# Side-chain swaps in a minibinder against SecB

The surface that the binder covers on the protein-export protein SecB from Thiomicrospira comprises a strand near the N-terminus, a helical stretch and a proline-bearing loop. The binder, 63 residues long, meets it with two helices and their connecting loop.

Target sequence: MSEEKRFLINKIYVKNVSFEAPNSPAMFAVEFKPKMDVNLNVESYNLENDIYHVMVRVTVTVKIDDKTAFLCEVDQAGVFTIANFEQAELGYMLGSQCPNILFPFARETVSDLVVRGGFPQLLLEPVNFDALYANHVQQKQAQGQQSEDASRSTVQNEIG

Starting binder: MKELEELLKNFKEQGKSWLELIIDNADFYDEEAFEIQLRAFRMFVKEYVDYFIELLEEELEKQ

Computed backbone of the complex, before any changes:
Amino acid sequence: MSEEKRFLINKIYVKNVSFEAPNSPAMFAVEFKPKMDVNLNVESYNLENDIYHVMVRVTVTVKIDDKTAFLCEVDQAGVFTIANFEQAELGYMLGSQCPNILFPFARETVSDLVVRGGFPQLLLEPVNFDALYANHVQQKQAQGQQSEDASRSTVQNEIG
Amino acid sequence: MKELEELLKNFKEQGKSWLELIIDNADFYDEEAFEIQLRAFRMFVKEYVDYFIELLEEELEKQ
Repeated sequence: MSEEKRFLINKIYVKNVSFEAPNSPAMFAVEFKPKMDVNLNVESYNLENDIYHVMVRVTVTVKIDDKTAFLCEVDQAGVFTIANFEQAELGYMLGSQCPNILFPFARETVSDLVVRGGFPQLLLEPVNFDALYANHVQQKQAQGQQSEDASRSTVQNEIG
Repeated sequence: MKELEELLKNFKEQGKSWLELIIDNADFYDEEAFEIQLRAFRMFVKEYVDYFIELLEEELEKQ
């Protein structure tokens, strides 16, 4: 009687990209001793029926001696068909599975931009969105929030 | 190294889950859709392999 669960990546695309090196070329004369700050933001919303948009925003800021060497932001997005999942499972797909699919693309784009900026290659650490999602769900339950935005959500995480 | 062990566990668990998802839905995919799923899986594998190599290179430089 239940319909088959269906999952399909319809499209993967970059919605927005920015790279700024506000203290170059002077920064190239400074010893490369970077302090890296990585921020992740996940957004999702229903487009129509069983079709969803998911976006992972990756924001990377690198400082040397408290001066910004560069800052980079990638909005990596995808369109997904996610049908016949129960609400808890749909939440997991939107909050963890889809971001896990999108992040490697954003990671590659960041690495390419950093090299094009004249800096040593930067490889972002793989992200375990399952763990981040489980923590997010636990925090919402502990707070007792009445958030009912199942078709639209935002999760923000910082990775040092 | 504990960091490497945790990374390998994540790779195995997420990779298995994703492969099962692709296989379970293969009959639903047309050719274009299937290519997108495979490309995404290749990117996932590339991410972990690149990072494993970086960790090994860092360990060798400590010597």

All structures and effects on binding described here come from computation, not experiment. Each round makes one or more swaps in the best binder so far, called the parent.

## Round 1: tyrosine for Ile36, lysine for Glu47

Tyrosine in place of Ile36, with lysine in place of Glu47, seems to diminish predicted affinity sharply. In the parent's second helix, Ile36 rests on target Ile9, and Glu47 on target Phe103, Pro104, Arg107 and Pro126. The variant cannot be placed reliably on the target, so its contacts are unknown. Repulsion between lysine and Arg107 is plausible, as is crowding by tyrosine. The parent stays.

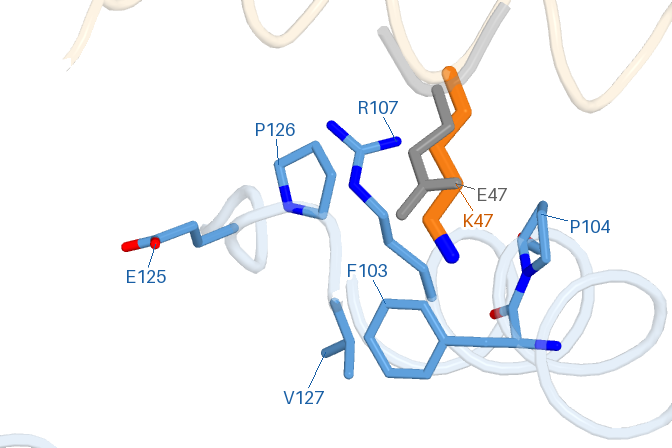
Lysine in place of Glu47, laid onto the parent's pose near target Phe103, Pro104, Arg107 and Pro126, with the old side chain gray, the new one orange and target residues blue. Throughout, dashed lines are the polar contacts of just the one model drawn; the discussion ignores those that don't recur across predictions.

## Round 2: alanine for Leu21, glutamate for Asp24

Binding is evaluated for alanine in place of Leu21 and glutamate in place of Asp24, which together hurt it in the model. Leu21, in the first helix, lies against target Phe7 and Gln97, whereas alanine makes no lasting contact. Either acid at 24 only grazes target Arg6. Binder Tyr29 also loses its hydrogen bond to the Phe7 backbone. Lost leucine packing is the likelier cause, and both swaps are dropped.

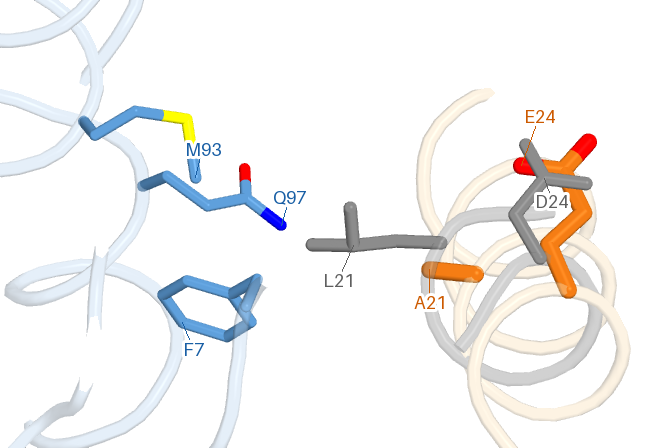
Alanine in place of Leu21 and glutamate in place of Asp24, with target Phe7, Met93 and Gln97.

## Round 3: glutamine for Glu47

Carrying glutamine in place of Glu47, the modelled complex appears more stable than the parent's. Glutamine keeps the contacts with target Pro104, Arg107 and Pro126 but gives up Phe103. The gain may instead come from removing a charge, which is costly to shield from water among nonpolar rings. This variant becomes the parent.

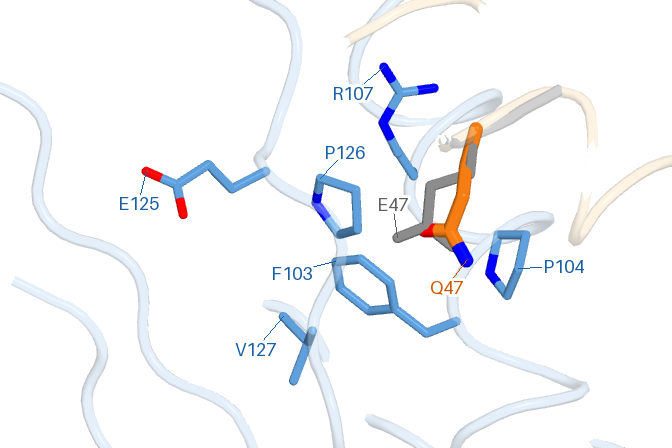
Glutamine in place of Glu47, with target Phe103, Pro104, Arg107 and Pro126.

## Round 4: lysine for Arg39, alanine for Met43, lysine for Phe44

Once lysine is in place of Arg39, alanine in place of Met43 and lysine in place of Phe44, predicted affinity is much lower. Position 39 still meets target Phe105. Met43 spans target Pro104, Phe105 and Glu108, but alanine reaches only Phe105. Phe44 just brushes Pro104, and its replacement brushes target Asn100 too. Lysine may be a poor substitute for a ring that supports the binder's own fold, though no swap is isolated. None is kept.

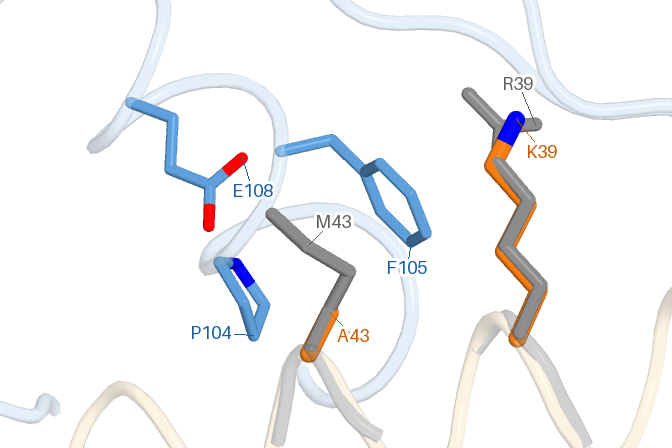
Alanine in place of Met43 and lysine in place of Arg39, with target Pro104, Phe105 and Glu108.

## Round 5: lysine for Glu20

With lysine in place of Glu20, the binder is predicted to grip the target about the same. Neither side chain at this first-helix position makes steady contact with SecB, which probably explains why reversing the charge matters so little. Glu20 stays.

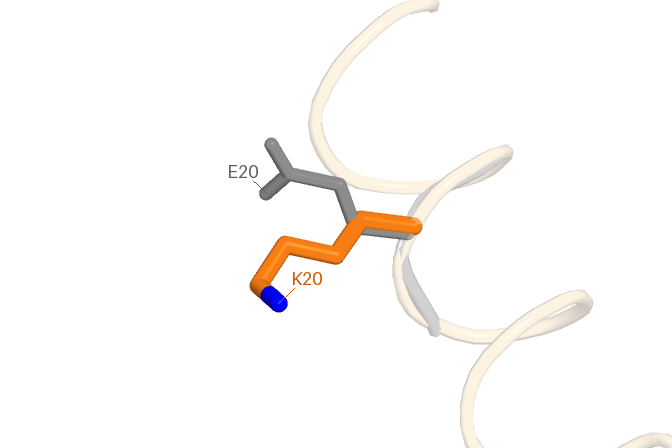
Lysine in place of Glu20, with no target residue close enough to be drawn.

## Round 6: serine for Gln14, phenylalanine for Tyr29, asparagine for Gln37

With serine in place of Gln14, phenylalanine in place of Tyr29 and asparagine in place of Gln37, the binder is computed to underperform the parent. Each swap removes a hydrogen bond to the target: position 14 to Asn128, loop position 29 to the Phe7 backbone, and position 37 to the Ile9 backbone. Binder Asn10 loses its bond to Asn128 as well, although packing on target Leu8 and Ile9 survives. One or more of the lost bonds may account for the decline. The variant is set aside.

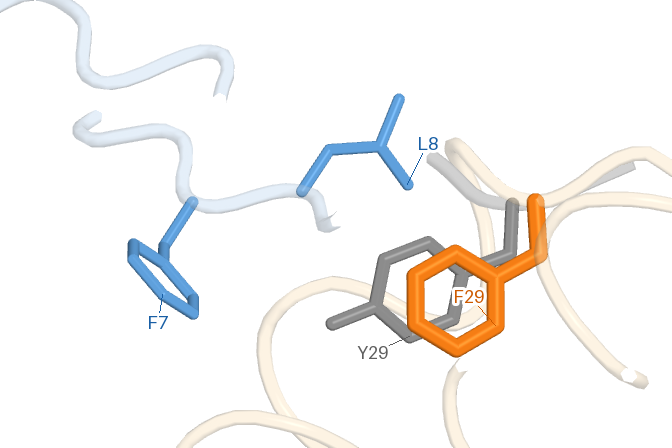
Phenylalanine in place of Tyr29, with target Phe7 and Leu8.

## Round 7: phenylalanine for Tyr29, methionine for Tyr51

Phenylalanine in place of Tyr29, with methionine in place of Tyr51, seems to leave predicted affinity intact. Phenylalanine keeps the contact with target Leu8 without the backbone bond, and methionine covers target Glu125 and Pro126 as tyrosine does. Binder Asn10 and Gln14 both let go of target Asn128, suggesting that those bonds contribute little. The parent is unchanged.

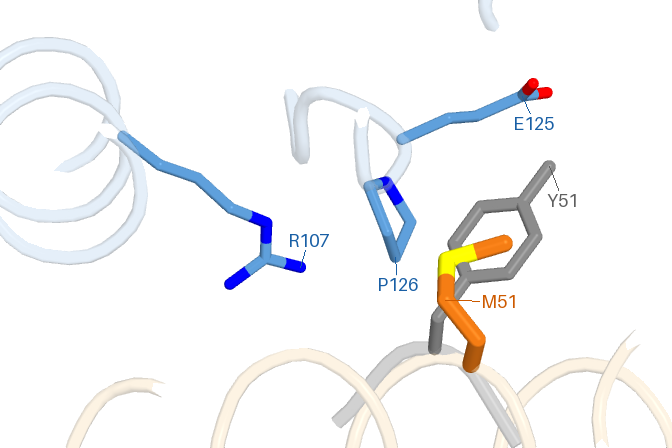
Methionine in place of Tyr51, with target Arg107, Glu125 and Pro126.

## Round 8: glutamate for Met43

Binding is evaluated for glutamate in place of Met43, which neither helps nor hurts it in the model. Glutamate still lies on target Phe105, but it no longer packs against Pro104 or Glu108 and brings a like charge near the latter. These contacts look poorer and do not explain the tolerance. Met43 is retained.

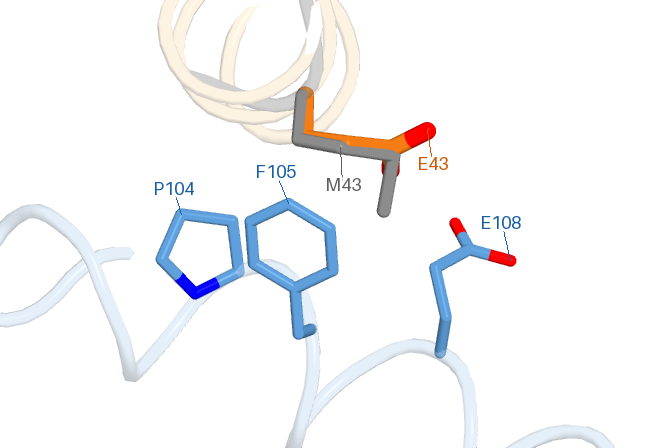
Glutamate in place of Met43, with target Pro104, Phe105 and Glu108.

## Round 9: phenylalanine for Tyr29

Carrying only phenylalanine in place of Tyr29, the modelled complex appears as stable as the parent's. Removing the hydroxyl removes the bond to the backbone of target Phe7, while the ring stays on target Leu8. That bond therefore looks dispensable, which points to the other swaps in round 6. The parent keeps Tyr29.

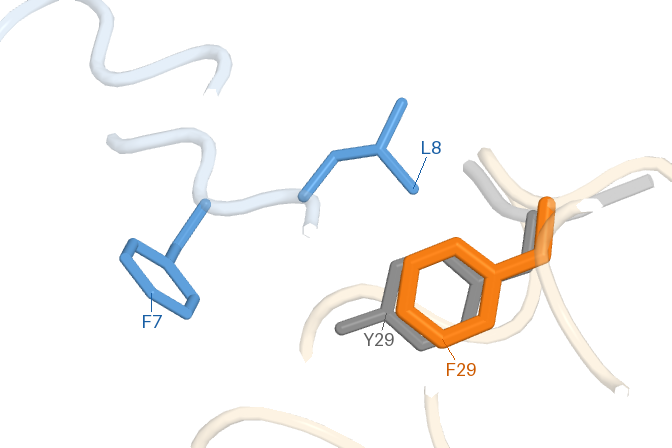
Phenylalanine in place of Tyr29, with target Phe7 and Leu8.

## Round 10: serine for Leu21, leucine for Asn25, leucine for Glu54

Once serine is in place of Leu21, leucine in place of Asn25 and leucine in place of Glu54, predicted affinity is lower. Serine loses the contacts with target Phe7 and Gln97. Asn25 packs against target Arg6 and Phe7 and bonds to the Phe7 backbone, whereas leucine, whose side chain cannot hydrogen-bond, only skims target Leu8. Position 54 loses a faint contact with target Leu123. Binder Asp27 and Tyr29 also lose their hold on this region, so the first helix and loop probably loosen from the strand. The swaps are discarded.

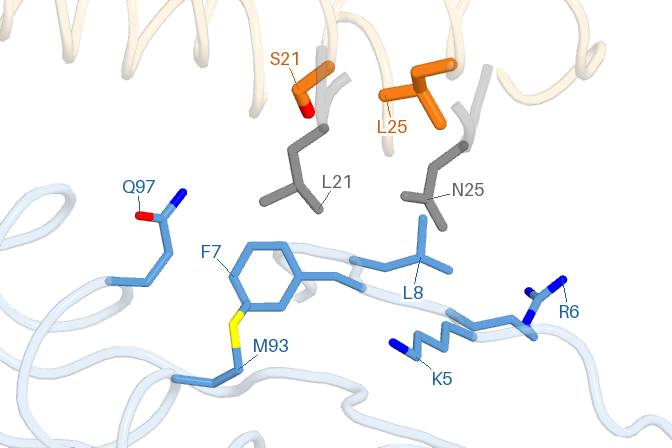
Leucine in place of Asn25 and serine in place of Leu21, with target Arg6, Phe7, Leu8 and Gln97.

## Round 11: lysine for Gln37, histidine for Phe44, glycine for Asp50

With lysine in place of Gln37, histidine in place of Phe44 and glycine in place of Asp50, the binder is predicted to grip the target far worse. No dependable pose emerges. The swaps remove the glutamine that bonds to the backbone of target Ile9, the aspartate that forms a salt bridge with target Arg107 and, again, Phe44. Glycine also tends to weaken helices. Any of these could contribute, and the parent stands.

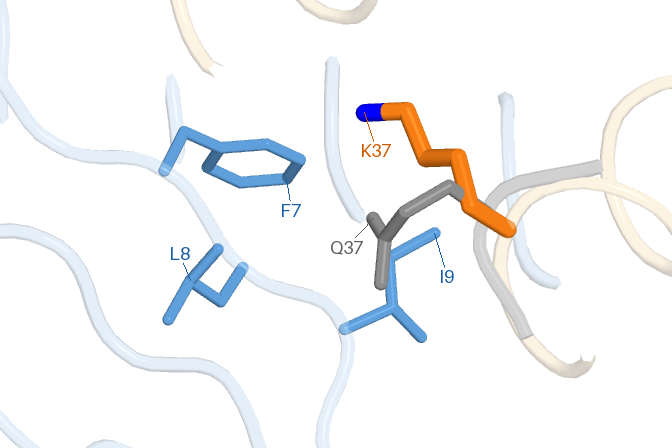
Lysine in place of Gln37, with target Phe7, Leu8 and Ile9.

## Round 12: tryptophan for Leu21, asparagine for Tyr48

With tryptophan in place of Leu21 and asparagine in place of Tyr48, the binder is computed to underperform the parent by a wide margin. Tryptophan keeps target Phe7 but trades Gln97 for Met93. Asparagine scarcely reaches target Pro126, against which tyrosine packs. Binder Asp50 loses its salt bridge, and Gln14 its hydrogen bond. Aromatic rings pair well with proline, so losing Tyr48 may be costly, though tryptophan may also be too bulky. Neither swap is kept.

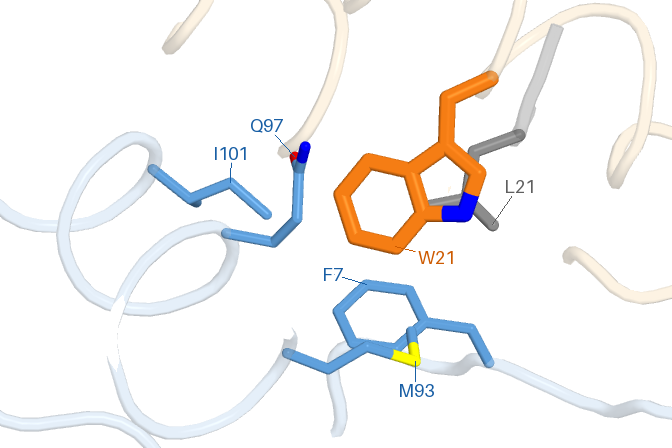
Tryptophan in place of Leu21, with target Phe7, Met93, Gln97 and Ile101.

## Round 13: glutamate for Asp24

Glutamate in place of Asp24 seems to leave predicted affinity intact. Both acids make only glancing contact with target Arg6. This supports the inference that alanine at 21 causes the decline in round 2. Asp24 stays.

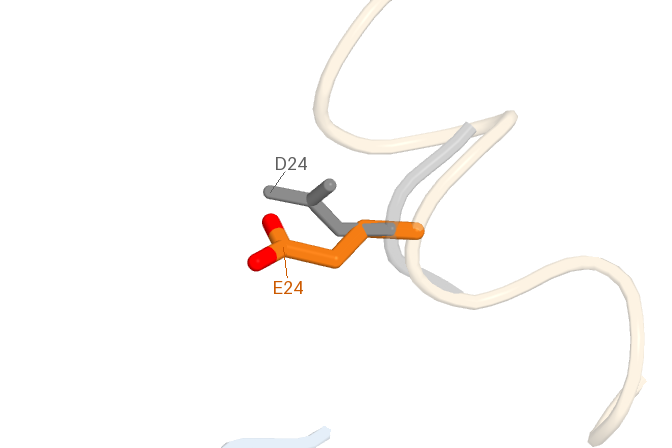
Glutamate in place of Asp24, with no target residue near enough to appear.

## Round 14: leucine for Ile36, methionine for Gln47

Binding is evaluated for leucine in place of Ile36 and methionine in place of Gln47, which together help it in the model. Leucine extends the contact from target Ile9 to Lys11 and Ile12. Methionine adds target Phe103 to Pro104, Arg107 and Pro126, and its flexible, uncharged chain plausibly suits these rings. Both swaps broaden the packing, so neither takes sole credit. The pair is carried forward in a new parent.

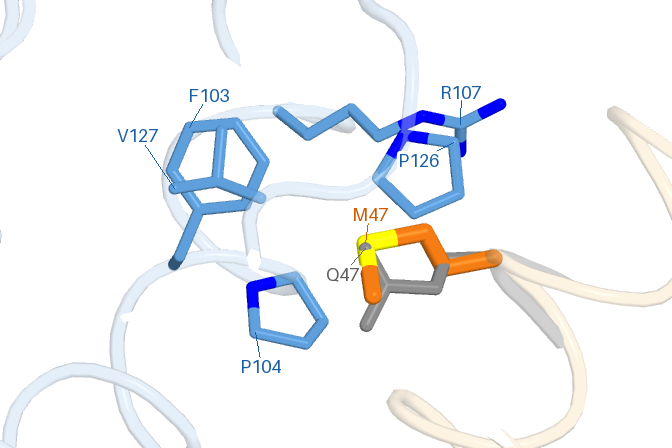
Methionine in place of Gln47, with target Phe103, Pro104, Arg107 and Pro126.

## Round 15: glutamine for Asn10, glutamate for Met43, aspartate for Tyr48

Carrying glutamine in place of Asn10, glutamate in place of Met43 and aspartate in place of Tyr48, the modelled complex appears far less stable than the parent's. Glutamine touches target Asn128 without a hydrogen bond, glutamate packs only on target Phe105, and aspartate hardly meets target Pro126. Glutamate at 43 is tolerated in an earlier parent, and the Asn128 bonds seem expendable, so suspicion again falls on losing Tyr48. All three swaps are dropped.

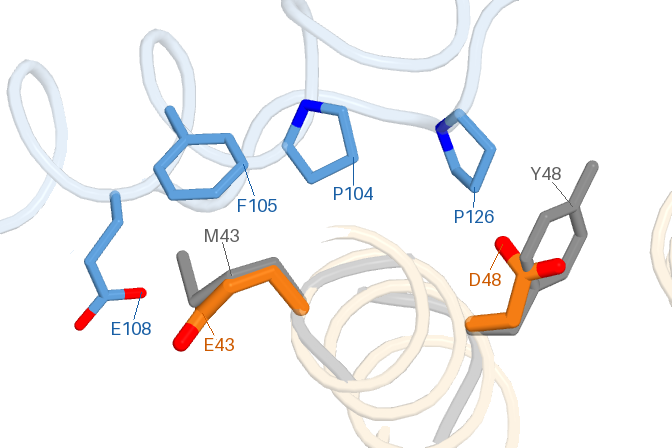
Glutamate in place of Met43 and aspartate in place of Tyr48, with target Pro104, Phe105, Glu108 and Pro126.

## Round 16: asparagine for Gln37

Once asparagine is in place of Gln37, predicted affinity is lower. It still packs on target Ile9 but, being one carbon shorter, apparently cannot reach the backbone to form the hydrogen bond. Binder Phe28 also leaves target Leu8, while Leu21 gains target Met93. This swap could by itself explain round 6. Gln37 is retained.

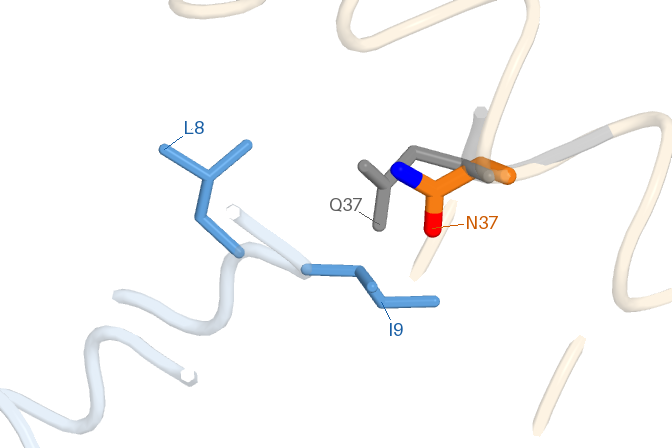
Asparagine in place of Gln37, with target Leu8 and Ile9.

## Round 17: asparagine for Gln14, methionine for Trp18, methionine for Tyr29

With asparagine in place of Gln14, methionine in place of Trp18 and methionine in place of Tyr29, the binder is predicted to grip the target better. Asn14 gives up the bond to target Asn128 and only brushes Tyr92, Asn100 and Asp130. Met18 touches target Ile101 more lightly than tryptophan does, and Met29 keeps target Leu8 without the backbone bond.

Any gain seems indirect. Binder Ser17 now bonds to target Gln97, Leu21 reaches target Met93 and Arg39 packs on target Phe105, although Asn10 and Asp27 lose polar links. Smaller side chains may let the first helix settle differently, but no swap is isolated. This variant becomes the parent.

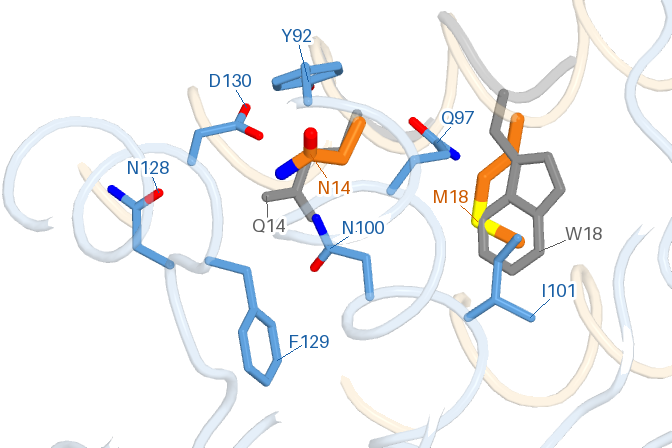
Asparagine in place of Gln14 and methionine in place of Trp18, with target Tyr92, Gln97, Asn100, Ile101 and Asn128.

## Round 18: phenylalanine for Met29, aspartate for Met47

With phenylalanine in place of Met29 and aspartate in place of Met47, the binder is computed to underperform the parent. Position 29 still rests on target Leu8. Aspartate gains a salt bridge with target Arg107 but loses Phe103 and Pro126, and binder Lys46 loses its bridge to target Glu108. The new ion pair probably cannot repay the lost nonpolar packing, although phenylalanine may share the blame. The parent stays.

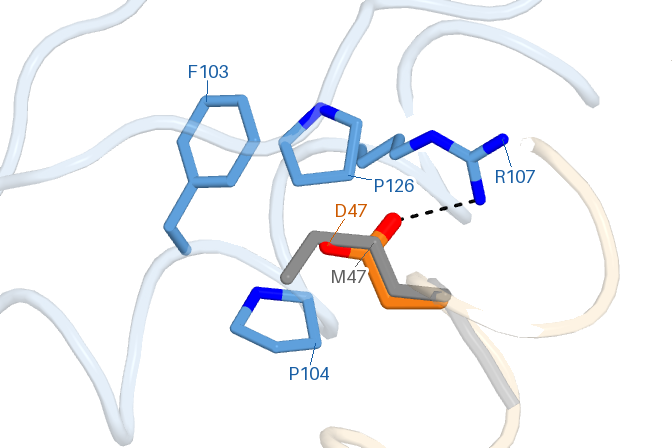
Aspartate in place of Met47, with target Phe103, Pro104, Arg107 and Pro126.

## The final binder

The best design comes from round 17 and differs from the start at Asn14, Met18, Met29, Leu36 and Met47. Its interface is modelled with confidence, and its predicted binding is far better than the starting binder's.

Final binder: MKELEELLKNFKENGKSMLELIIDNADFMDEEAFELQLRAFRMFVKMYVDYFIELLEEELEKQ

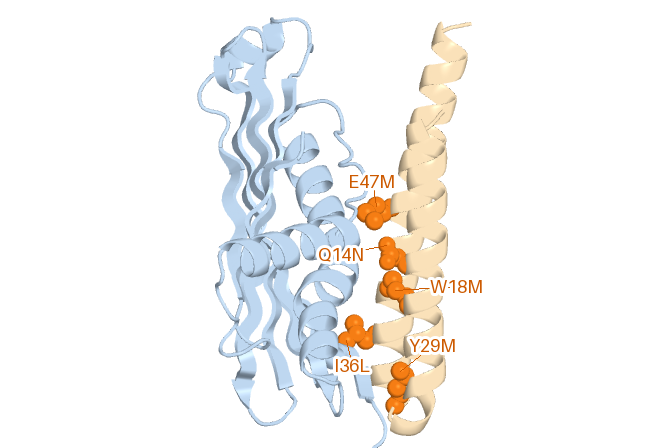
The whole final complex, with the target pale blue, the binder pale orange and the side chains that differ from the start as orange spheres.

## What SecB wants from a binder

Along the target's strand, the predictions favor nonpolar packing combined with amides that reach the backbone. The clearest case is binder Gln37, which bonds to target Ile9 where asparagine falls short. Binder Asn25 appears to serve similarly at target Phe7. Leucine suits position 21, against target Phe7, Met93 and Gln97, and position 36, against target Ile9 through Ile12. Position 29 covers target Leu8 with either a ring or methionine and needs no hydrogen bond.

Around target Phe103, Pro104 and Pro126, the predictions favor an uncharged side chain at binder position 47, with methionine in the best design, and tyrosine at 48. Binder Lys46 and Asp50 add salt bridges to target Glu108 and Arg107. Binder positions 20, 24, 43 and 51 tolerate the limited changes noted above, and bonds to target Asn128 appear optional.

The predictions argue against shortening Gln37 or placing a charge at 47. They also disfavor very small or very bulky residues at 21 and polar replacements for Phe44 or Tyr48, although that evidence comes only from combined swaps.